# Side-chain swaps in a minibinder against a DUF4326 domain-containing protein

## The starting interface

The starting design was a helical minibinder of 90 residues, set against a DUF4326 domain-containing protein from Pteriomorphia. All structures and binding effects described here were computed, and none was measured.

Target sequence: MAHCAPTEDNVKQIQADNEDNVKKETSTIRTQTERPRPTRVISVKKQSLNQKGYKDLQHWLTDQNNIYIGRGMTHYVPGAVGSKWKNPFQAKKYGRDKCIDMYREYIMTDTKLYDGKTLLDSIEELRSKTLGCWCNPEPCHGDVLVQMLMRSKKS

Starting binder sequence: QFSKVNVSEEDRKIYLKRADDLEEWLYEGGIEEYFYYAMLKLLREIVEKNGGGNEVLLAMIEILESMLEKNDEDIDILLAIIYMMKDMLQ

In silico complex, binder last:
Amino acid sequence: MAHCAPTEDNVKQIQADNEDNVKKETSTIRTQTERPRPTRVISVKKQSLNQKGYKDLQHWLTDQNNIYIGRGMTHYVPGAVGSKWKNPFQAKKYGRDKCIDMYREYIMTDTKLYDGKTLLDSIEELRSKTLGCWCNPEPCHGDVLVQMLMRSKKS
Amino acid sequence: QFSKVNVSEEDRKIYLKRADDLEEWLYEGGIEEYFYYAMLKLLREIVEKNGGGNEVLLAMIEILESMLEKNDEDIDILLAIIYMMKDMLQ
């Protein structure tokens, strides 16, 4: 089975960061405009969520900024309701790289309506959200969504 | 090669679909604690519907329980178990 480079080392940016830094940051407040946070993908594997302070997927989903983007898996994982953002192209059938390429075209061209809008027309709802999938940190369809938001955000 | 399980046609279709979903989850890189519980859940349901386990079903459960305890992520073993389940269901 093909994996992209399996590096989990970067996961370690969790909180250890610093109550002390938080105090210093608040003491320097000034008139700056708040920057919107970037849309990002994280792993919803239980260990990954636990390292971020969440008990499980259901707990993670209580924050409205956290959006599950995977297939329906509620039979196995409470809270894993199938997302309209899921990748309908199976990695087991096409391989990881190809199913991601197919997802890119699908998002840009699919005409099915969800609450009156196509997926492409809906993509702004994901801006500044944290997207959860099983694949991260390996490449996945969530990366396509982030890339699309980055390209559309300016100028 | 392996004995077929004695389940209804409706259950057979359900369990084949679930085994297929587990296979996709494995290819998505989903190996973790939930994945092992999902594999075990499916096997234990098959055992119940079959009216008891045969030696193959029970061995697969023991292998998965050992892998979960040791955090063993051998993809080839997990995939082999999935294909054995599919074969016994067909």

Helix 1 of the binder supplied most of the interface. Its acidic residues formed salt bridges with the target, D21 and E28 with R71, and D20 and E23 with K92, while its W25 lay against target M73, Y76, V77 and W134. The following loop met target K45 and K46, and helix 2 rested on target K46, Y76 and V77. Each round was built on, and compared with, the best design so far, called the working design.

## The loop and helix 2

Round 1 made the swap I31L in the binder's loop, where isoleucine only grazed target K45. The swap was predicted to improve binding greatly and was carried forward. Leucine touched K45 just as lightly, but binder E32 gained contacts with target K46 and Q47, and binder E28 settled against target R71, although binder Y34 left target V77. Moving the side-chain branch away from the backbone may have let the loop seat its neighbours better.

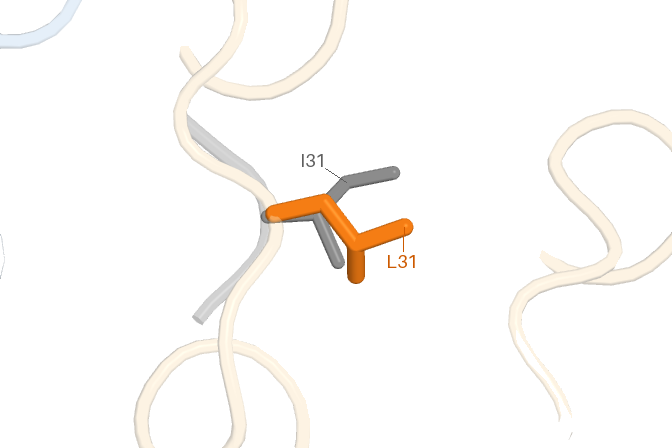
I31L, with no target residue near enough to draw; in the close-ups, old side chains are gray, new ones orange and target residues blue. In every panel, a dashed line is a polar contact in that particular model; the text goes by what most predictions agree on, which may be fewer bonds.

Round 2 paired E32V with E45D. Binder E32 lay against target K45 and K46 and hydrogen-bonded to the backbone of K46 and Q47, while binder E45, in helix 2, hydrogen-bonded to target H75. Following these swaps, the modelled complex was much less stable, and no reliable pose emerged. Valine has no polar side chain and aspartate has a shorter reach, so either could have been responsible.

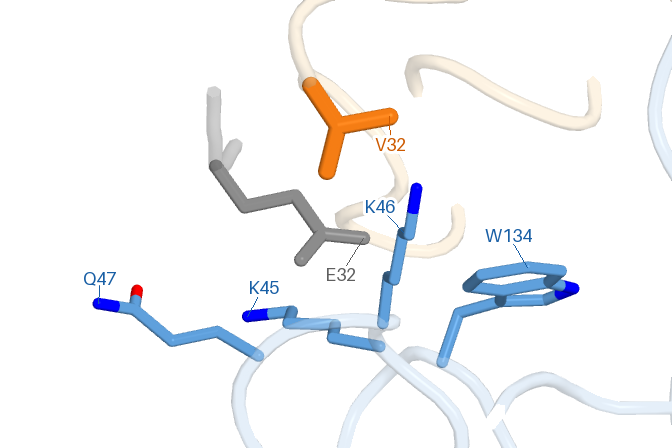
E32V beside target K45, K46, Q47 and W134.

Round 3 tested K41E in helix 2, where the lysine rested on target H75. Predicted affinity fell sharply. Glutamate hardly reached H75, binder E45 lost its hydrogen bond to that histidine, and binder E32 lost its contacts with target K46 and Q47. Lysine may have both covered H75 and steadied E45, one helical turn away, which a second acid would repel.

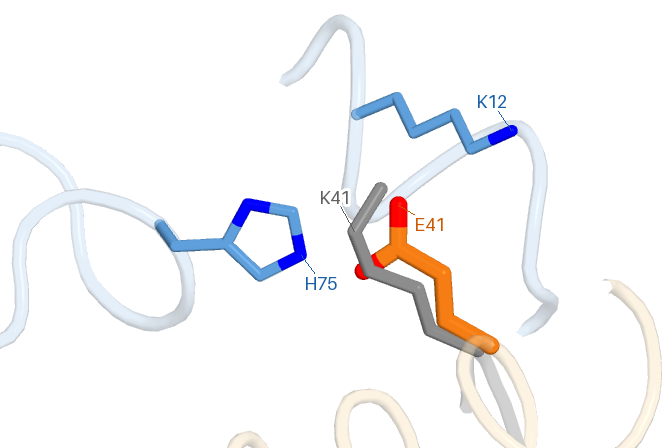
K41E near target K12 and H75, with the old binder laid onto the new pose.

Round 4 combined Y34F and A38M, at helix 2 positions that touched target K46 and Y76, respectively. The variant was predicted to be less able to bind. Both new residues kept those contacts, but binder D20 lost its salt bridge to target K92, and binder D21 lost its bonds to target R71. The extra bulk at position 38 may have displaced helix 1, though neither swap was tested alone.

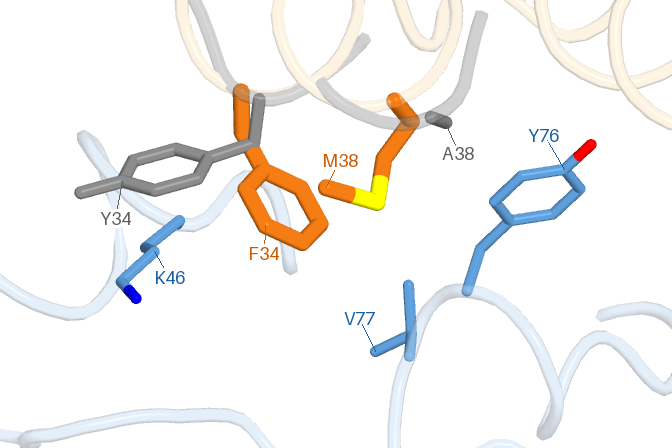
Y34F and A38M with target K46, Y76 and V77.

Round 5 introduced E32D and Y34N, replacing the glutamate that spanned target K45 to Q47 and the tyrosine that leaned on target K46. Against the working design, the pair was predicted to give a better binder, and both swaps were kept. Binder D32 still touched K45 and bonded to the K46 backbone, and binder N34 still touched K46. Compact polar residues may suit this lysine-rich edge, but the contacts, which became fewer, did not explain the gain.

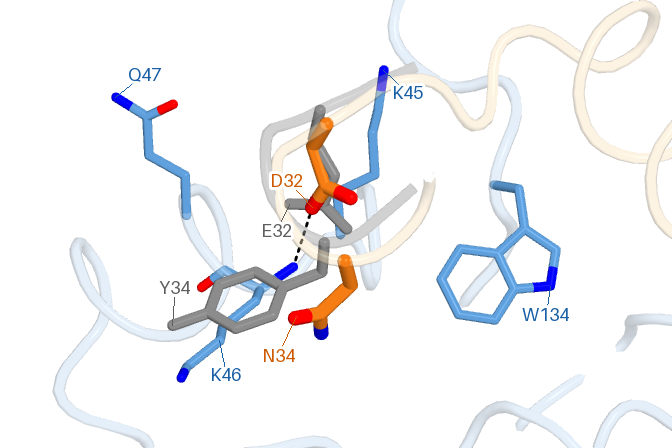
E32D and Y34N with target K45, K46, Q47 and W134.

## The acidic face of helix 1 and its surroundings

Round 6 tested E24F with N34R. Binder E24 fitted among target R71, Q90, A91 and K92, bonding to the backbone of A91 and K92, and binder N34 touched target K46. The computed affinity trailed far behind that of the working design. Phenylalanine, unable to make those bonds, lay against target R71, M73 and W134, while arginine put a positive charge beside K46. Both the lost anchor and the repulsion plausibly contributed.

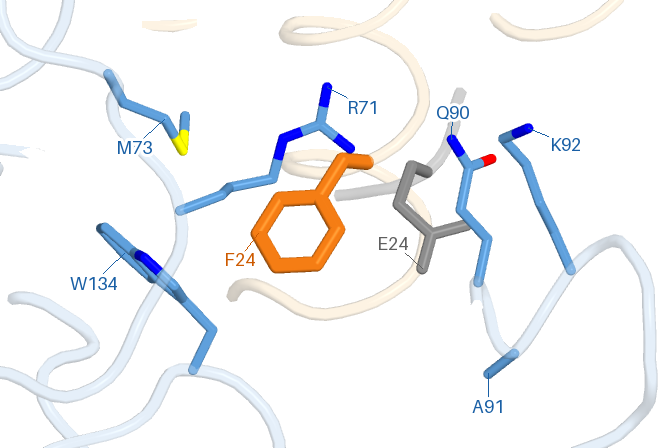
E24F among target R71, M73, Q90, A91, K92 and W134.

Round 7 combined E28D, at a salt bridge to target R71, with D32I, at the loop's contact with target K45 and K46. The swaps were predicted to weaken binding greatly, and the variant could not be placed with confidence. The shorter acid may have fallen short of R71, and isoleucine, like valine earlier, put a branched hydrocarbon at a polar site.

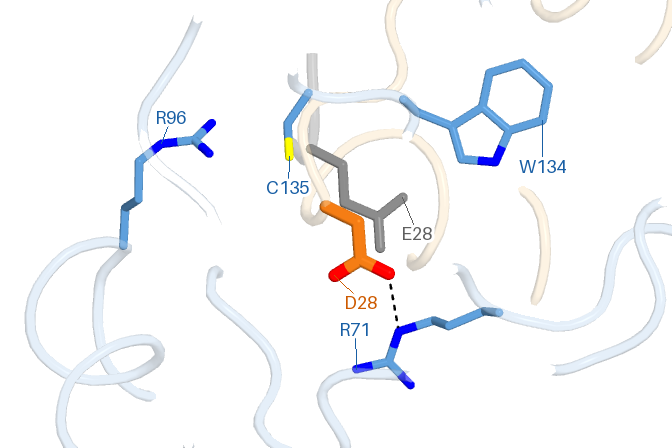
E28D near target R71, R96, W134 and C135.

Round 8 made K41R and L42F in helix 2. Binder K41 lay against target H75 and Y76, and binder L42 just brushed Y76. The resulting complex was predicted to be less stable. Arginine held no lasting target contact, phenylalanine added none, and the contacts of binder E45 with target H75 and binder N34 with target K46 disappeared. Positive charge alone was apparently insufficient at position 41, although L42F may have shared the blame.

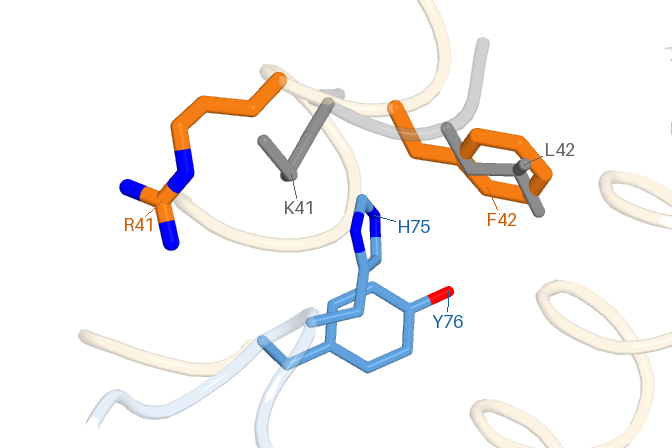
K41R and L42F with target H75 and Y76.

Round 9 paired D20K with D32N. Binder D20 made a salt bridge and a backbone hydrogen bond with target K92, and binder D32 bonded to the backbone of target K46. Computed affinity dropped steeply, with no dependable pose. Together the swaps removed two acids and added a base opposite target lysines, which probably spoiled the charge match.

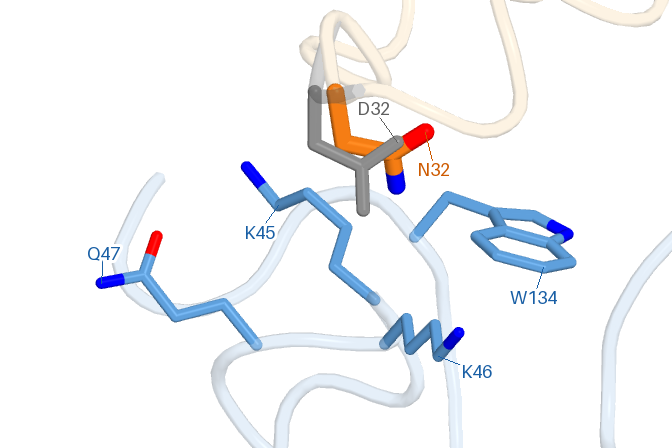
D32N near target K45, K46, Q47 and W134, with the variant laid onto the earlier design's pose.

Round 10 combined D32N, at the same loop contact, with Y27D. Binder Y27 covered target A91 and K92, and its backbone bonded to target R96. This variant was expected to be far less able to bind. Binder D27 formed a salt bridge with target R71 and took up contacts typical of E24, while binder D20 lost target K92 and binder N32 only skimmed target K45. Helix 1 seemed to have slipped, so the new salt bridge came at the expense of established contacts.

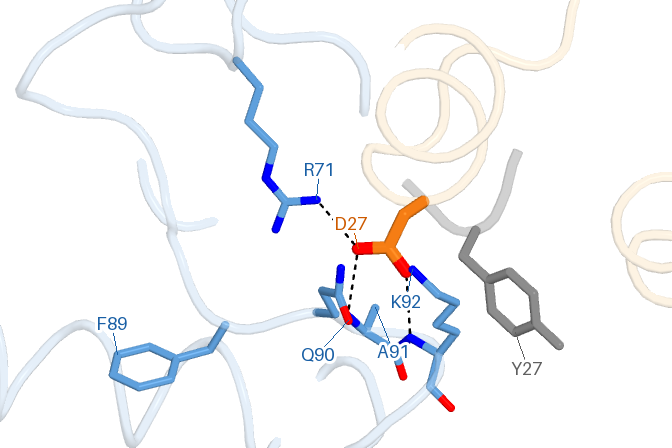
Y27D with target R71, F89, Q90, A91 and K92.

Round 11 tested E28Y alone, replacing an acid paired with target R71. It was predicted to leave a poorer binder than the working design. Tyrosine made only a backbone hydrogen bond to target R96, and binder N34 moved from target K46 to V77. The missing salt bridge was the likeliest cause.

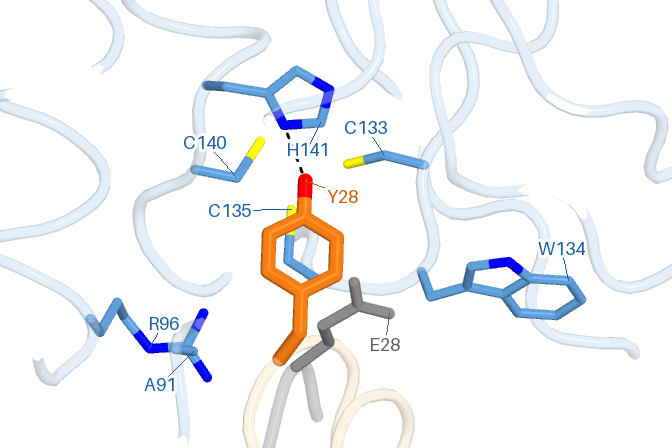
E28Y near target A91, R96, C133, W134, C135, C140 and H141.

## Around target H75 and Y76, and along the loop

Round 12 made A38L and E45R in helix 2, where alanine sat against target Y76 and glutamate bonded to target H75. The predicted affinity lagged well behind that of the working design, and no trustworthy pose was found. Leucine may have crowded Y76, as methionine may have done earlier, but the loss of the acid facing H75 could equally have mattered.

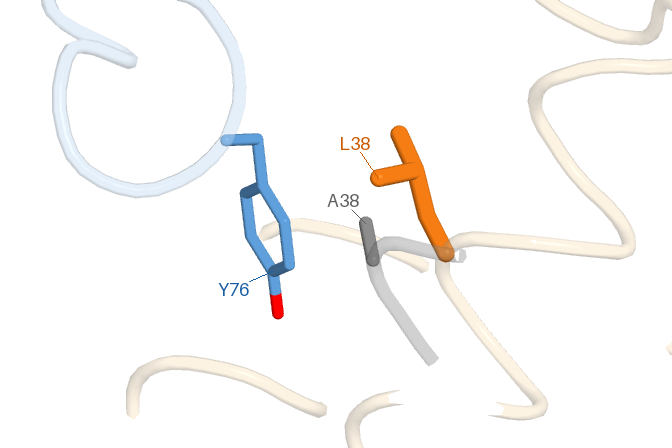
A38L beside target Y76.

Round 13 combined R18K and E28P in helix 1. Binder R18 lay against target H75, hydrogen-bonded to it and made a backbone bond with target Y76; binder E28 paired with target R71. The swaps were predicted to weaken binding severely, leaving the pose unresolved. Proline removed the salt bridge and probably distorted the helix, though its effect could not be separated from that of R18K.

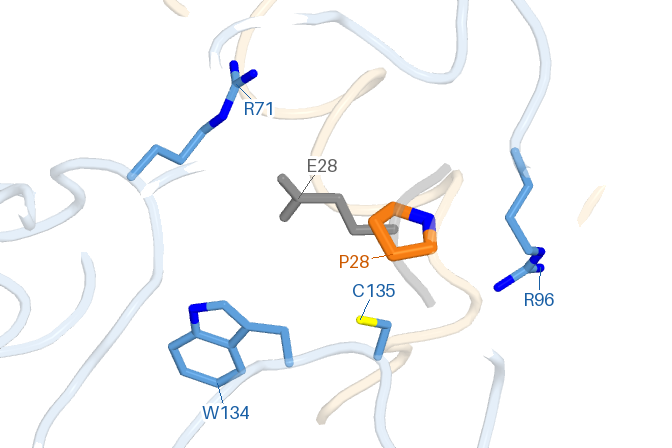
E28P near target R71, R96, W134 and C135.

Round 14 tested L31K, at the loop leucine that lightly touched target K45. Following the swap, the computed complex was far less stable. Lysine found no lasting partner on the target, binder N34 shifted from target K46 to V77, and binder E45 released target H75. As in round 1, the effects appeared elsewhere, suggesting that leucine shaped the binder itself. A positive charge near K45 may also have been unwelcome.

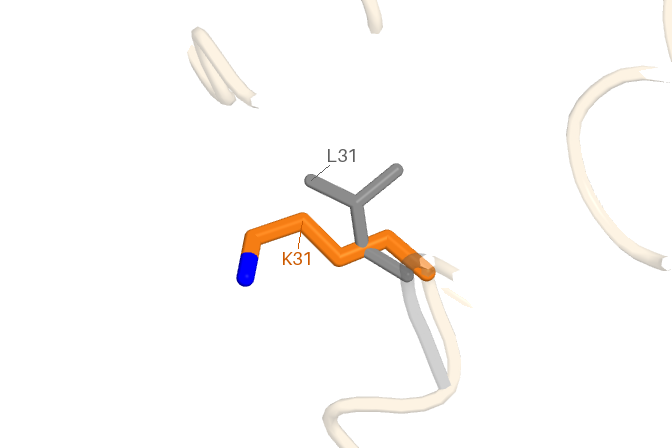
L31K, with no target residue close enough to be shown.

Round 15 paired A38G, at the alanine against target Y76, with Y83R in helix 4, which had no persistent target contact. Predicted affinity rose, and both swaps entered the working design. Glycine scarcely touched Y76, and arginine stayed clear of the target. Extra room for Y76 would fit the poorer results with methionine and leucine, but an indirect effect of Y83R could not be excluded.

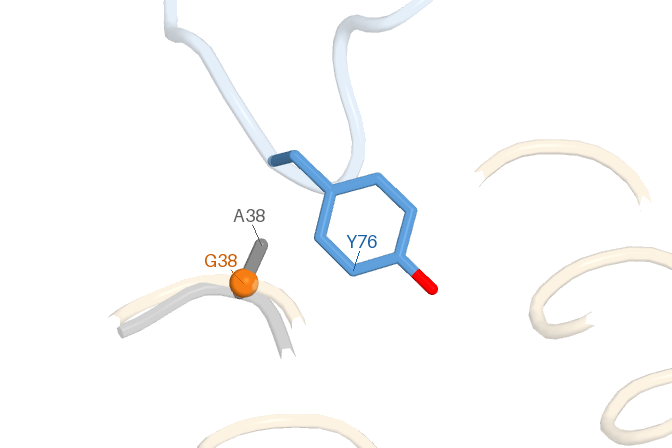
A38G beside target Y76.

Round 16 tested R18Y and D32S, replacing the binder's arginine at target H75 and Y76 and its aspartate at target K45 and K46. The variant was predicted to be about as able to bind, and the working design stayed unchanged. Tyrosine reproduced the arginine's contacts. Serine lost the bond to the K46 backbone, but binder N34 gained one and also touched target W134, while binder Y27 lost target R96. These exchanges may have roughly cancelled.

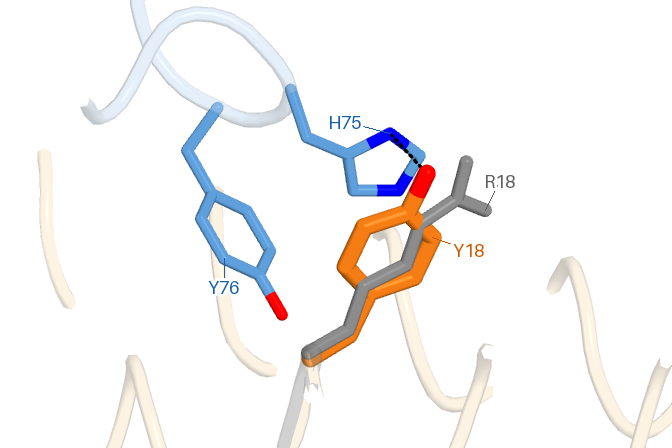
R18Y with target H75 and Y76.

Round 17 combined E24K and N34D, at the binder's anchor on the target A91–K92 backbone and its contact with target K46. Against the working design, the pair was predicted to give a much poorer binder, with no credible pose. Lysine cannot accept backbone hydrogen bonds and would face target R71 and K92, probably outweighing any attraction between the new aspartate and K46.

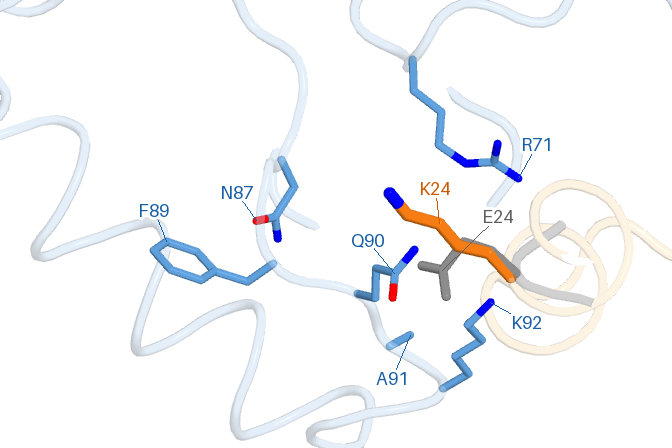
E24K near target R71, N87, F89, Q90, A91 and K92, with the variant laid onto the earlier design's pose.

Round 18 made R18F and W25F. Binder R18 engaged target H75 and Y76, and binder W25 spanned target M73, Y76, V77 and W134. The modelled affinity fell far short of the working design's. F18 lost the hydrogen bond to H75, F25 reached only M73 and W134, and binder D21 lost target R71. The missing bond and the smaller ring at position 25 may both have loosened helix 1.

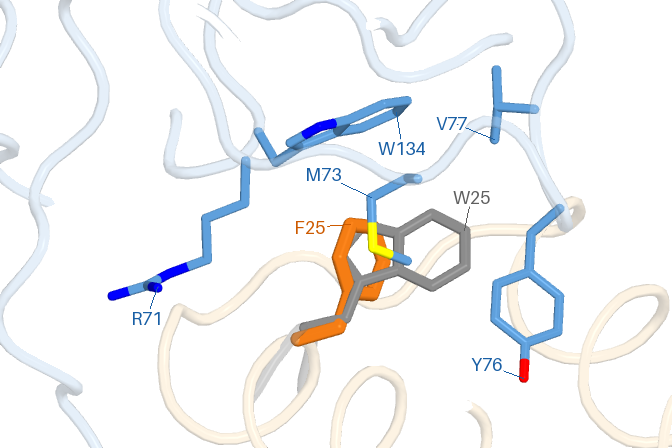
W25F among target R71, M73, Y76, V77 and W134.

## The resulting interface

The best design came from round 15 and carried I31L, E32D, Y34N, A38G and Y83R. It was predicted to bind far better than the starting design, with a confidently modelled interface.

Final binder sequence: QFSKVNVSEEDRKIYLKRADDLEEWLYEGGLDENFYYGMLKLLREIVEKNGGGNEVLLAMIEILESMLEKNDEDIDILLAIIRMMKDMLQ

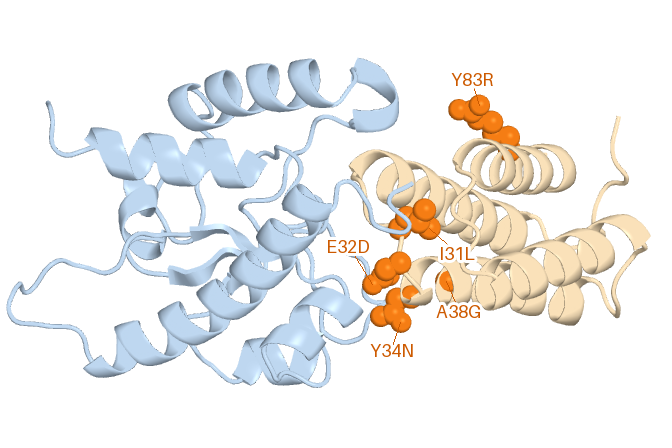
The whole final complex, with the target pale blue, the binder pale orange and side chains that differ from the start as orange spheres.

The predictions favored an acidic helix 1 facing the target's basic residues: binder D20 and E23 at K92, D21 and E28 at R71, and E24 at the A91–K92 backbone. They also favored large aromatics, with binder W25 across the target's M73, Y76, V77 and W134 patch and binder Y27 over A91 and K92. Target H75 was best served by binder K41, E45 and a large hydrogen-bonding residue at position 18, either arginine or tyrosine.

Near target K45 and K46, the models preferred leucine at binder position 31, aspartate or possibly serine at 32, and asparagine at 34. Beside target Y76, they preferred very little bulk at binder position 38. Variants fared worse with new positive charges facing target lysines, branched hydrocarbons or asparagine at 32, larger residues at 38, or any tested replacement of E24, E28, K41 or E45. Most of these preferences came from paired swaps, and only those at positions 28, 31 and 41 were supported by single ones.